Shaping a minibinder for an invasion associated locus B family protein

A binding site that mixes exposed β-strands with polar loops poses two chemical problems at once. Its nonpolar side chains need a partner of complementary shape, while any polar groups that become buried need hydrogen bonds to replace those they made with water. The site considered here belongs to an invasion associated locus B family protein from Tardiphaga sp., and the binder is a helical protein of 88 residues.

Target sequence: MKRLMVAGLLACAASAAHAQLEPKMIGNWMVSSETAPSGSGRIFTAVTSGRTMALSVRCIAKRLNLTLFPVTSGTTPRAAGDQFRVRFRVDALPDLDTNARALDTQVIQIDPDKRIVKAIRDAREIVVRLTAPMGVTEMLAYDAAGAQKALVDVIRECPLD

Starting binder sequence: MKSEKEIILELFEKFKALAEEGASEEAEIVLLQIFDYVDNPEDKFSLLHIAALFRAIRYASSKKEADYYRKRFFEEFEKLYEKFKKSQ

The predicted pose of the binder on its target:
Amino acid sequence: MKRLMVAGLLACAASAAHAQLEPKMIGNWMVSSETAPSGSGRIFTAVTSGRTMALSVRCIAKRLNLTLFPVTSGTTPRAAGDQFRVRFRVDALPDLDTNARALDTQVIQIDPDKRIVKAIRDAREIVVRLTAPMGVTEMLAYDAAGAQKALVDVIRECPLD
Amino acid sequence: MKSEKEIILELFEKFKALAEEGASEEAEIVLLQIFDYVDNPEDKFSLLHIAALFRAIRYASSKKEADYYRKRFFEEFEKLYEKFKKSQ
């Protein structure tokens, strides 16, 4: 329930009408902001696209949100509720592990971790290793150029310290 | 033989027709096919925005919220579709 509502709220970030900032590119990131669906507060979004899935970093109601979603028809379908092990390799830093779950057949919500978001902020290259329940591994690569500037608003609203 | 532009426009029309019927998984699959043909980064990010709005319809907690996101979805979809109709 909460995860589906959070996913809905993430999608809702695009709903605020004429007063919202148009999406813009900063390096390889799309950044935007919207009034939250509740009518108070703002949702800050930075998204970078890989070959098959986009990586989204958001601050929603002071909470970090981290998702993967497909950008090609060739992605492997998943079942809602499927749980994944996730490993972030950011530049030459030690790997950072977390968990994720599928919200539906397409979208994966990654448990946010301030250490991981901090690494993403400073990243030039991100590789995400996604391990499915049956052990099948998928590697997702991102050119994260511009991340530090792109995530300024997200981090201001969701401090990493 | 269909050009790539003709294929993309047919996918836009197919997606539009499915989306008018409802925010279905079938419609989303067609949207992903559009992603396959779009190379321009700004257009890909426009598609990401459209996909987010489409999912907002599916996950809305009330009919009022869903109707709002449906309106926003079609507004942004038509902007991108018009861009592709006019492009070379």

All structures here are computed, and the effect of each edit is inferred from those predictions rather than measured.

In the starting model, helix 2 of the binder lies against target residues Pro70 to Ser73. Helix 3 crosses the strands, placing Phe45 against target Met25, Trp29, Met30 and Val47, while helix 4 touches the target's N-terminal segment. This design is the first running best, and each mutant is built from and compared with the running best at that point.

Mutant 1. With P41I+A52V, the design is expected to be a much stronger binder. Both edits lie in helix 3. Ala52 has no persistent contact, whereas Val52 reaches target Thr45 and Phe69, plausibly filling a gap over the strands. Ile41, like the proline before it, only grazes target Met25, though it may suit a helix better. The binder also shifts on the target, and the two contributions cannot be separated. Both edits are carried forward.

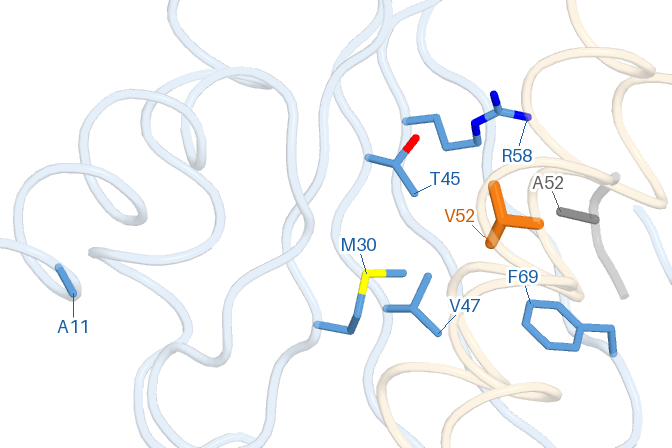
The A52V edit, with the old side chain in gray, the new one in orange, and target residues including Thr45, Val47 and Phe69 in blue. Throughout, dashed lines are the polar contacts of just the one model drawn; the discussion ignores those that don't recur across predictions.

Mutant 2. L32N, in helix 2, is expected to give a stronger binder. Leu32 rests along target residues Pro70 to Ser73. Asn32 still touches target Thr72 and adds a hydrogen bond to target Gln106, while its backbone pairs with that of target Ser73. A small amide seems to suit these polar loops better than a hydrocarbon. Farther away, binder Glu65 gains a hydrogen bond to target Ser40. This becomes the running best.

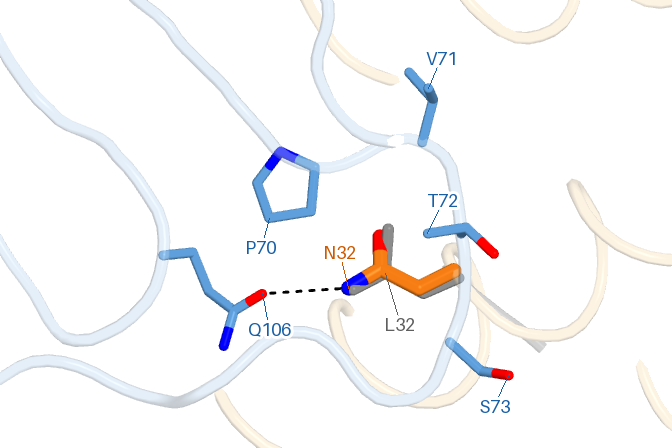
L32N beside target residues Pro70 to Ser73 and Gln106.

Mutant 3. F35M is expected to make a weaker binder. Either side chain at this helix 2 position touches target Val71, but the mutant loses the backbone hydrogen bond between binder Asn32 and target Ser73. The rigid ring may hold the helix against the loop better than flexible methionine does. Phe35 stays.

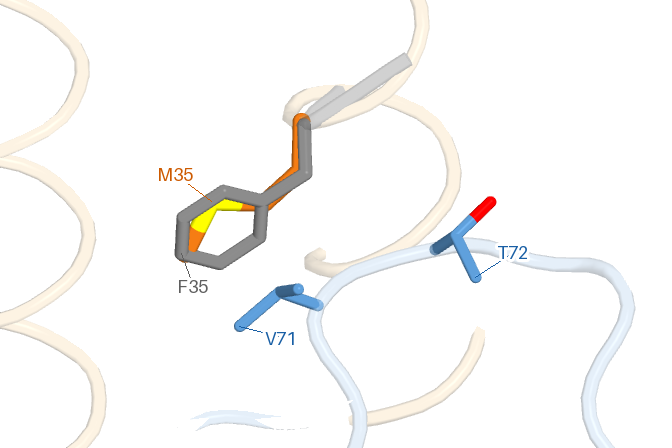
F35M with target Val71 and Thr72.

Mutant 4. The helix 3 pair V52F+Y59L is expected to yield a much weaker binder. Phe52 lies against target Arg58 instead of Thr45 and Phe69, suggesting that the ring does not fit where valine sits. Leu59 loses both the tyrosine's contact with target Leu103 and its hydrogen bond to target Asp104. Either change could be responsible, and neither is kept.

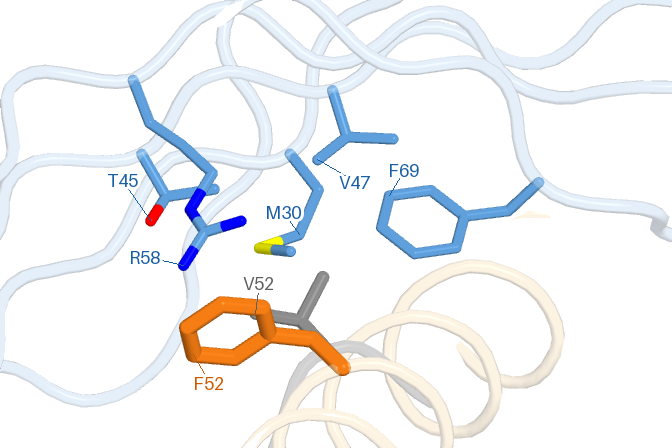
V52F among target residues including Thr45, Arg58 and Phe69.

Mutant 5. For E25T+D36E+E65Q, the expectation is a much weaker binder. In the running best, Glu25 only brushes target Thr105, Asp36 hydrogen bonds to target Thr72 and Ser73, and Glu65 bonds to target Ser40. The mutant cannot be placed reliably on the target, so its contacts are unknown. Disturbed hydrogen bonding from helix 2 or helix 4 is a possible cause, and all three edits are dropped.

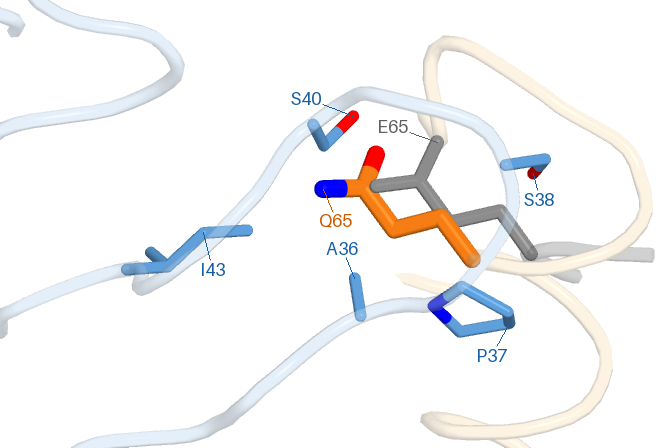
E65Q overlaid on the earlier design's pose, near target Ala36, Pro37 and Ser40.

Mutant 6. I41L+E65R+Y68F is expected to be a much weaker binder, and its position on the target is likewise uncertain. In helix 4, phenylalanine lacks the hydroxyl that Tyr68 offers to target Glu34, and arginine reverses the charge at position 65. These look more disruptive than exchanging isomers at position 41, but the blame cannot be assigned. The running best stands.

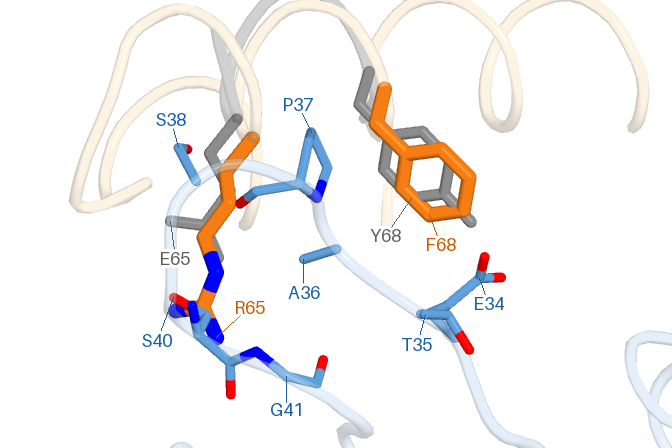
Y68F and E65R superimposed on the earlier pose, with target residues including Glu34, Pro37 and Ser40.

Mutant 7. On its own, D36Q is expected to produce a much weaker binder. Asp36 hydrogen bonds to target Thr72 and Ser73, including the serine's backbone, whereas the mutant has no dependable placement. Glutamine is longer and neutral. Since mutant 5 also lengthens this side chain, a reasonable inference is that the loop favors a short carboxylate. Asp36 is retained.

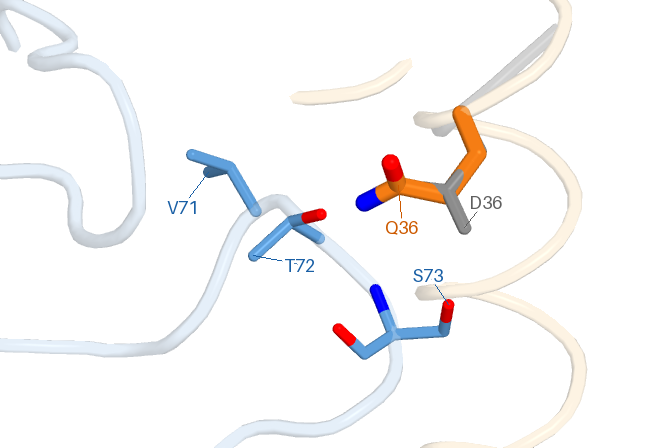
D36Q laid onto the earlier pose beside target Val71, Thr72 and Ser73.

Mutant 8. With H49W in helix 3, a much weaker binder is expected. Trp49 keeps the histidine's contacts with target Pro23 and Met30 and extends to Ser32 and Glu34. However, binder Leu48 parts from target Met30, and binder Leu53 from target Glu34. The larger ring may win its contacts at its neighbors' expense, and the edit is discarded.

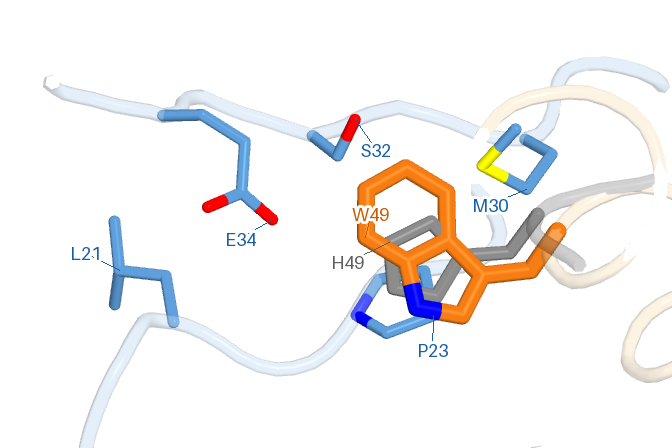
H49W with target residues including Pro23, Met30, Ser32 and Glu34.

Mutant 9. E65I is expected to make the design a much weaker binder. Glu65 touches target Ala36 and hydrogen bonds to target Ser40, while Ile65 simply rests against target Pro37. The backbone bond from binder Asn32 to target Ser73 also disappears. A branched hydrocarbon may be a poor substitute for a flexible acid beside this serine-containing loop, so Glu65 remains.

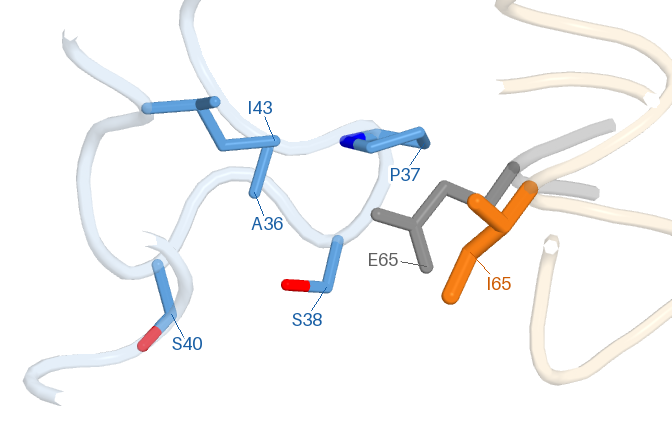
E65I near target Ala36, Pro37, Ser38, Ser40 and Ile43.

Mutant 10. Combining E20L+E28D+Y69W is expected to give a stronger binder. In helix 4, Tyr69 touches only target Glu34, whereas the broader Trp69 also covers Pro37 and Ile43. In helix 2, the shorter Asp28 keeps contact with target Gln106 without bringing its charge close to target Asp104, as Glu28 does. Position 20 in helix 1 stays out of contact. Better packing and reduced repulsion are both plausible causes, and all three edits enter the running best.

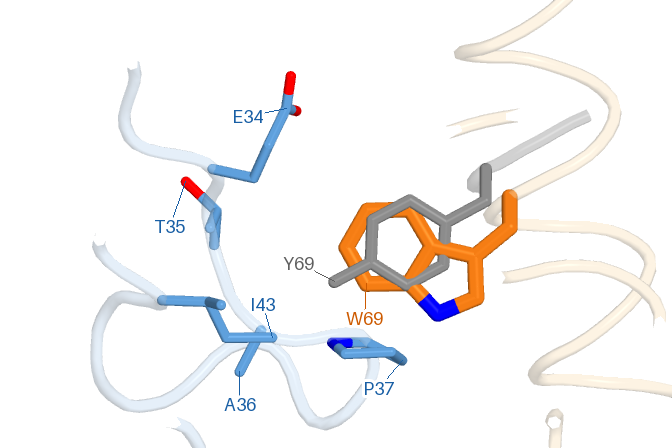
Y69W with target residues Glu34 to Pro37 and Ile43.

Mutant 11. E65F+W69M+R72H, all in helix 4, is expected to be a much weaker binder. In the running best, Glu65 touches target Pro37, Trp69 lies over target Glu34, Pro37 and Ile43, and Arg72 forms a salt bridge with that same glutamate. None of the replacements holds a lasting contact, and the binder moves. Together the edits appear to release this helix, and they are rejected.

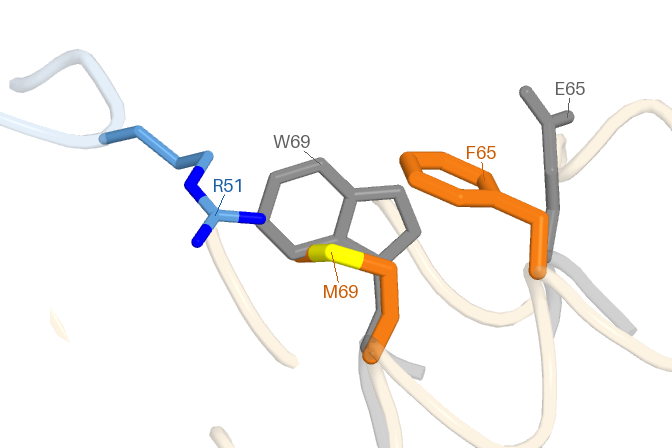
W69M and E65F with target Arg51, the old binder being laid onto the new pose.

Mutant 12. From F35L+Y68K, a much weaker binder is expected. Leu35 still meets target Val71 but, as with methionine, the backbone bond from binder Asn32 to target Ser73 is lost. Lys68 trades the tyrosine's hydrogen bond to the backbone of target Thr35 for one to the backbone of Pro37, and no longer touches Ala36. Losing either aromatic ring may loosen the fit, and both rings stay.

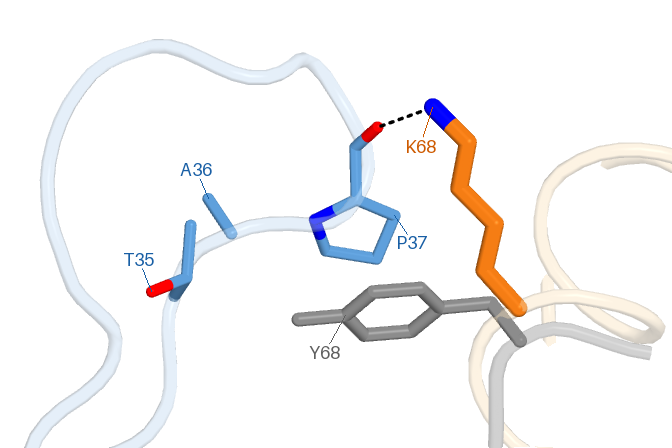
Y68K beside target Thr35, Ala36 and Pro37.

Mutant 13. F45Y+H49A+K79D is expected to result in a much weaker binder, and no reliable complex emerges. Tyrosine would add a hydroxyl where Phe45 nestles against target Met25, Asn28, Trp29 and Met30. Alanine removes the His49 ring, which now hydrogen bonds to target Glu34 as well as touching Pro23 and Met30. Lys79 has no stable contact, making the helix 3 edits the likelier causes. None is adopted.

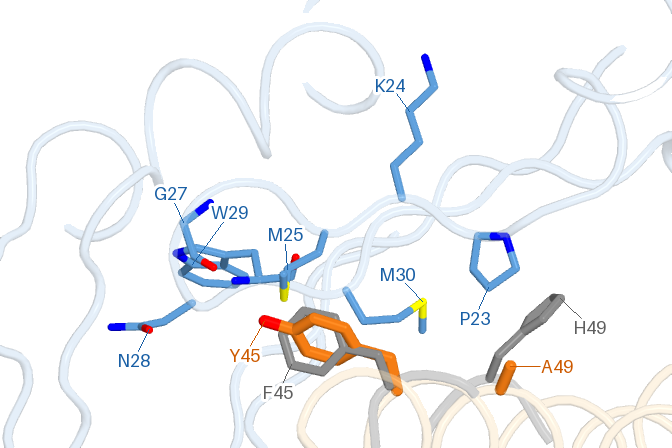
F45Y and H49A overlaid on the earlier pose, with target residues including Pro23, Met25, Trp29 and Met30.

Mutant 14. With L48F+A51L+E76N, the design is expected to be a much weaker binder. Leu48 sits against target Met30, Val47 and Phe69; Phe48 keeps the first but exchanges the others for Ser49 and Val71. Leu51 touches target Phe69, as alanine already does, and position 76 makes no contact in either form. Two enlarged side chains may crowd helix 3 against the strands. The running best is unchanged.

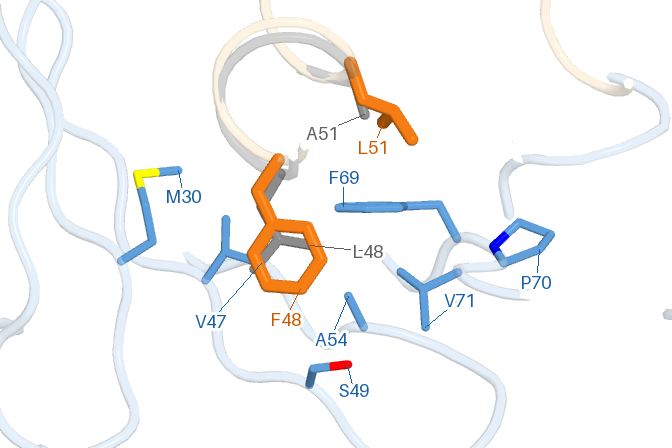
L48F and A51L among target residues including Met30, Val47, Ser49 and Phe69.

Mutant 15. N40D+S46A+A56D is expected to be about as strong a binder as the running best. Loop position 40 and helix 3 position 46 remain out of contact. Asp56 forms a salt bridge with target Arg58, which alanine cannot make, yet no net benefit follows and the edits are set aside.

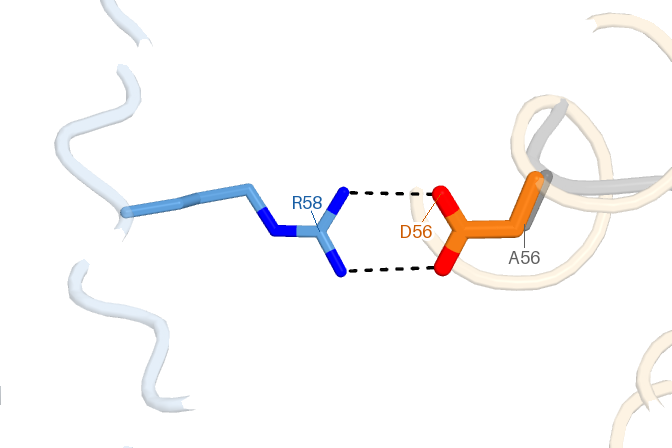
A56D and target Arg58.

Mutant 16. A56D+Q88N is expected to leave binding strength essentially unchanged. Asp56 again pairs with target Arg58, while the binder's terminal residue has no target partner before or after. The same result with different companion edits suggests that this bridge adds little, perhaps because stripping water from the charges offsets their attraction. Neither edit is kept.

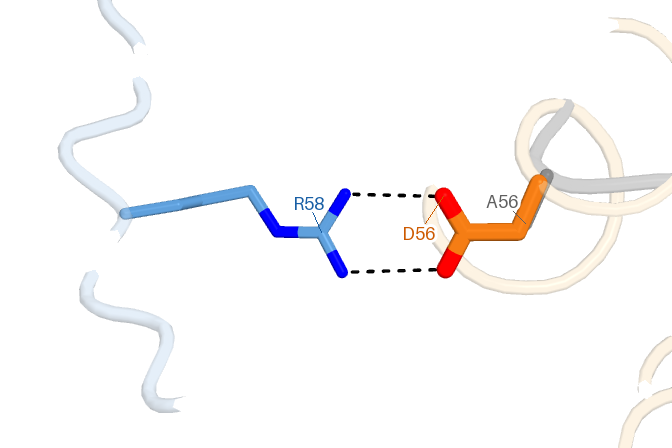
The A56D edit of mutant 16, shown with target Arg58.

The best design overall is mutant 10, which carries E20L+E28D+L32N+P41I+A52V+Y69W. It is expected to be a much stronger binder than the starting design, and its interface is predicted with confidence.

Final binder sequence: MKSEKEIILELFEKFKALALEGASEEADIVLNQIFDYVDNIEDKFSLLHIAVLFRAIRYASSKKEADYWRKRFFEEFEKLYEKFKKSQ

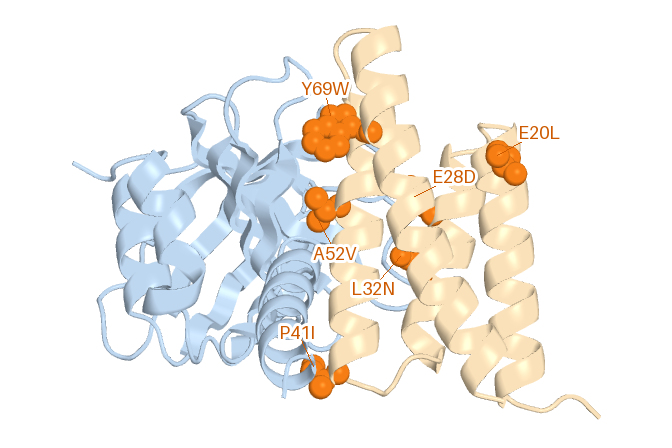
The whole final complex, with the target in pale blue, the binder in pale orange and side chains that differ from the start as orange spheres.

Against this target, the predictions favor a closely fitted, largely nonpolar center on helix 3. Binder Phe45 and His49 cover the area around target Met30, while Leu48, Ala51 and Val52 gather around target Phe69. Moderate size appears to suit positions 48, 49 and 52, since every mutant placing a larger aromatic side chain there is predicted to bind much more weakly. Farther along, binder Arg58 and Tyr59 supply a positive charge and a hydrogen bond to target Asp104.

On one flank, the predictions favor short polar side chains, binder Asn32 and Asp36, against target Thr72 and Ser73, with an aromatic ring at binder position 35. On the other, they favor the aromatic Tyr68 and Trp69 along target residues Glu34 to Pro37, between an acid at binder position 65 and the positive Arg72, although the evidence for positions 68, 69 and 72 comes from combined edits. The changes they disfavor are lengthening Asp36, replacing Glu65, removing the interfacial rings and overfilling the center.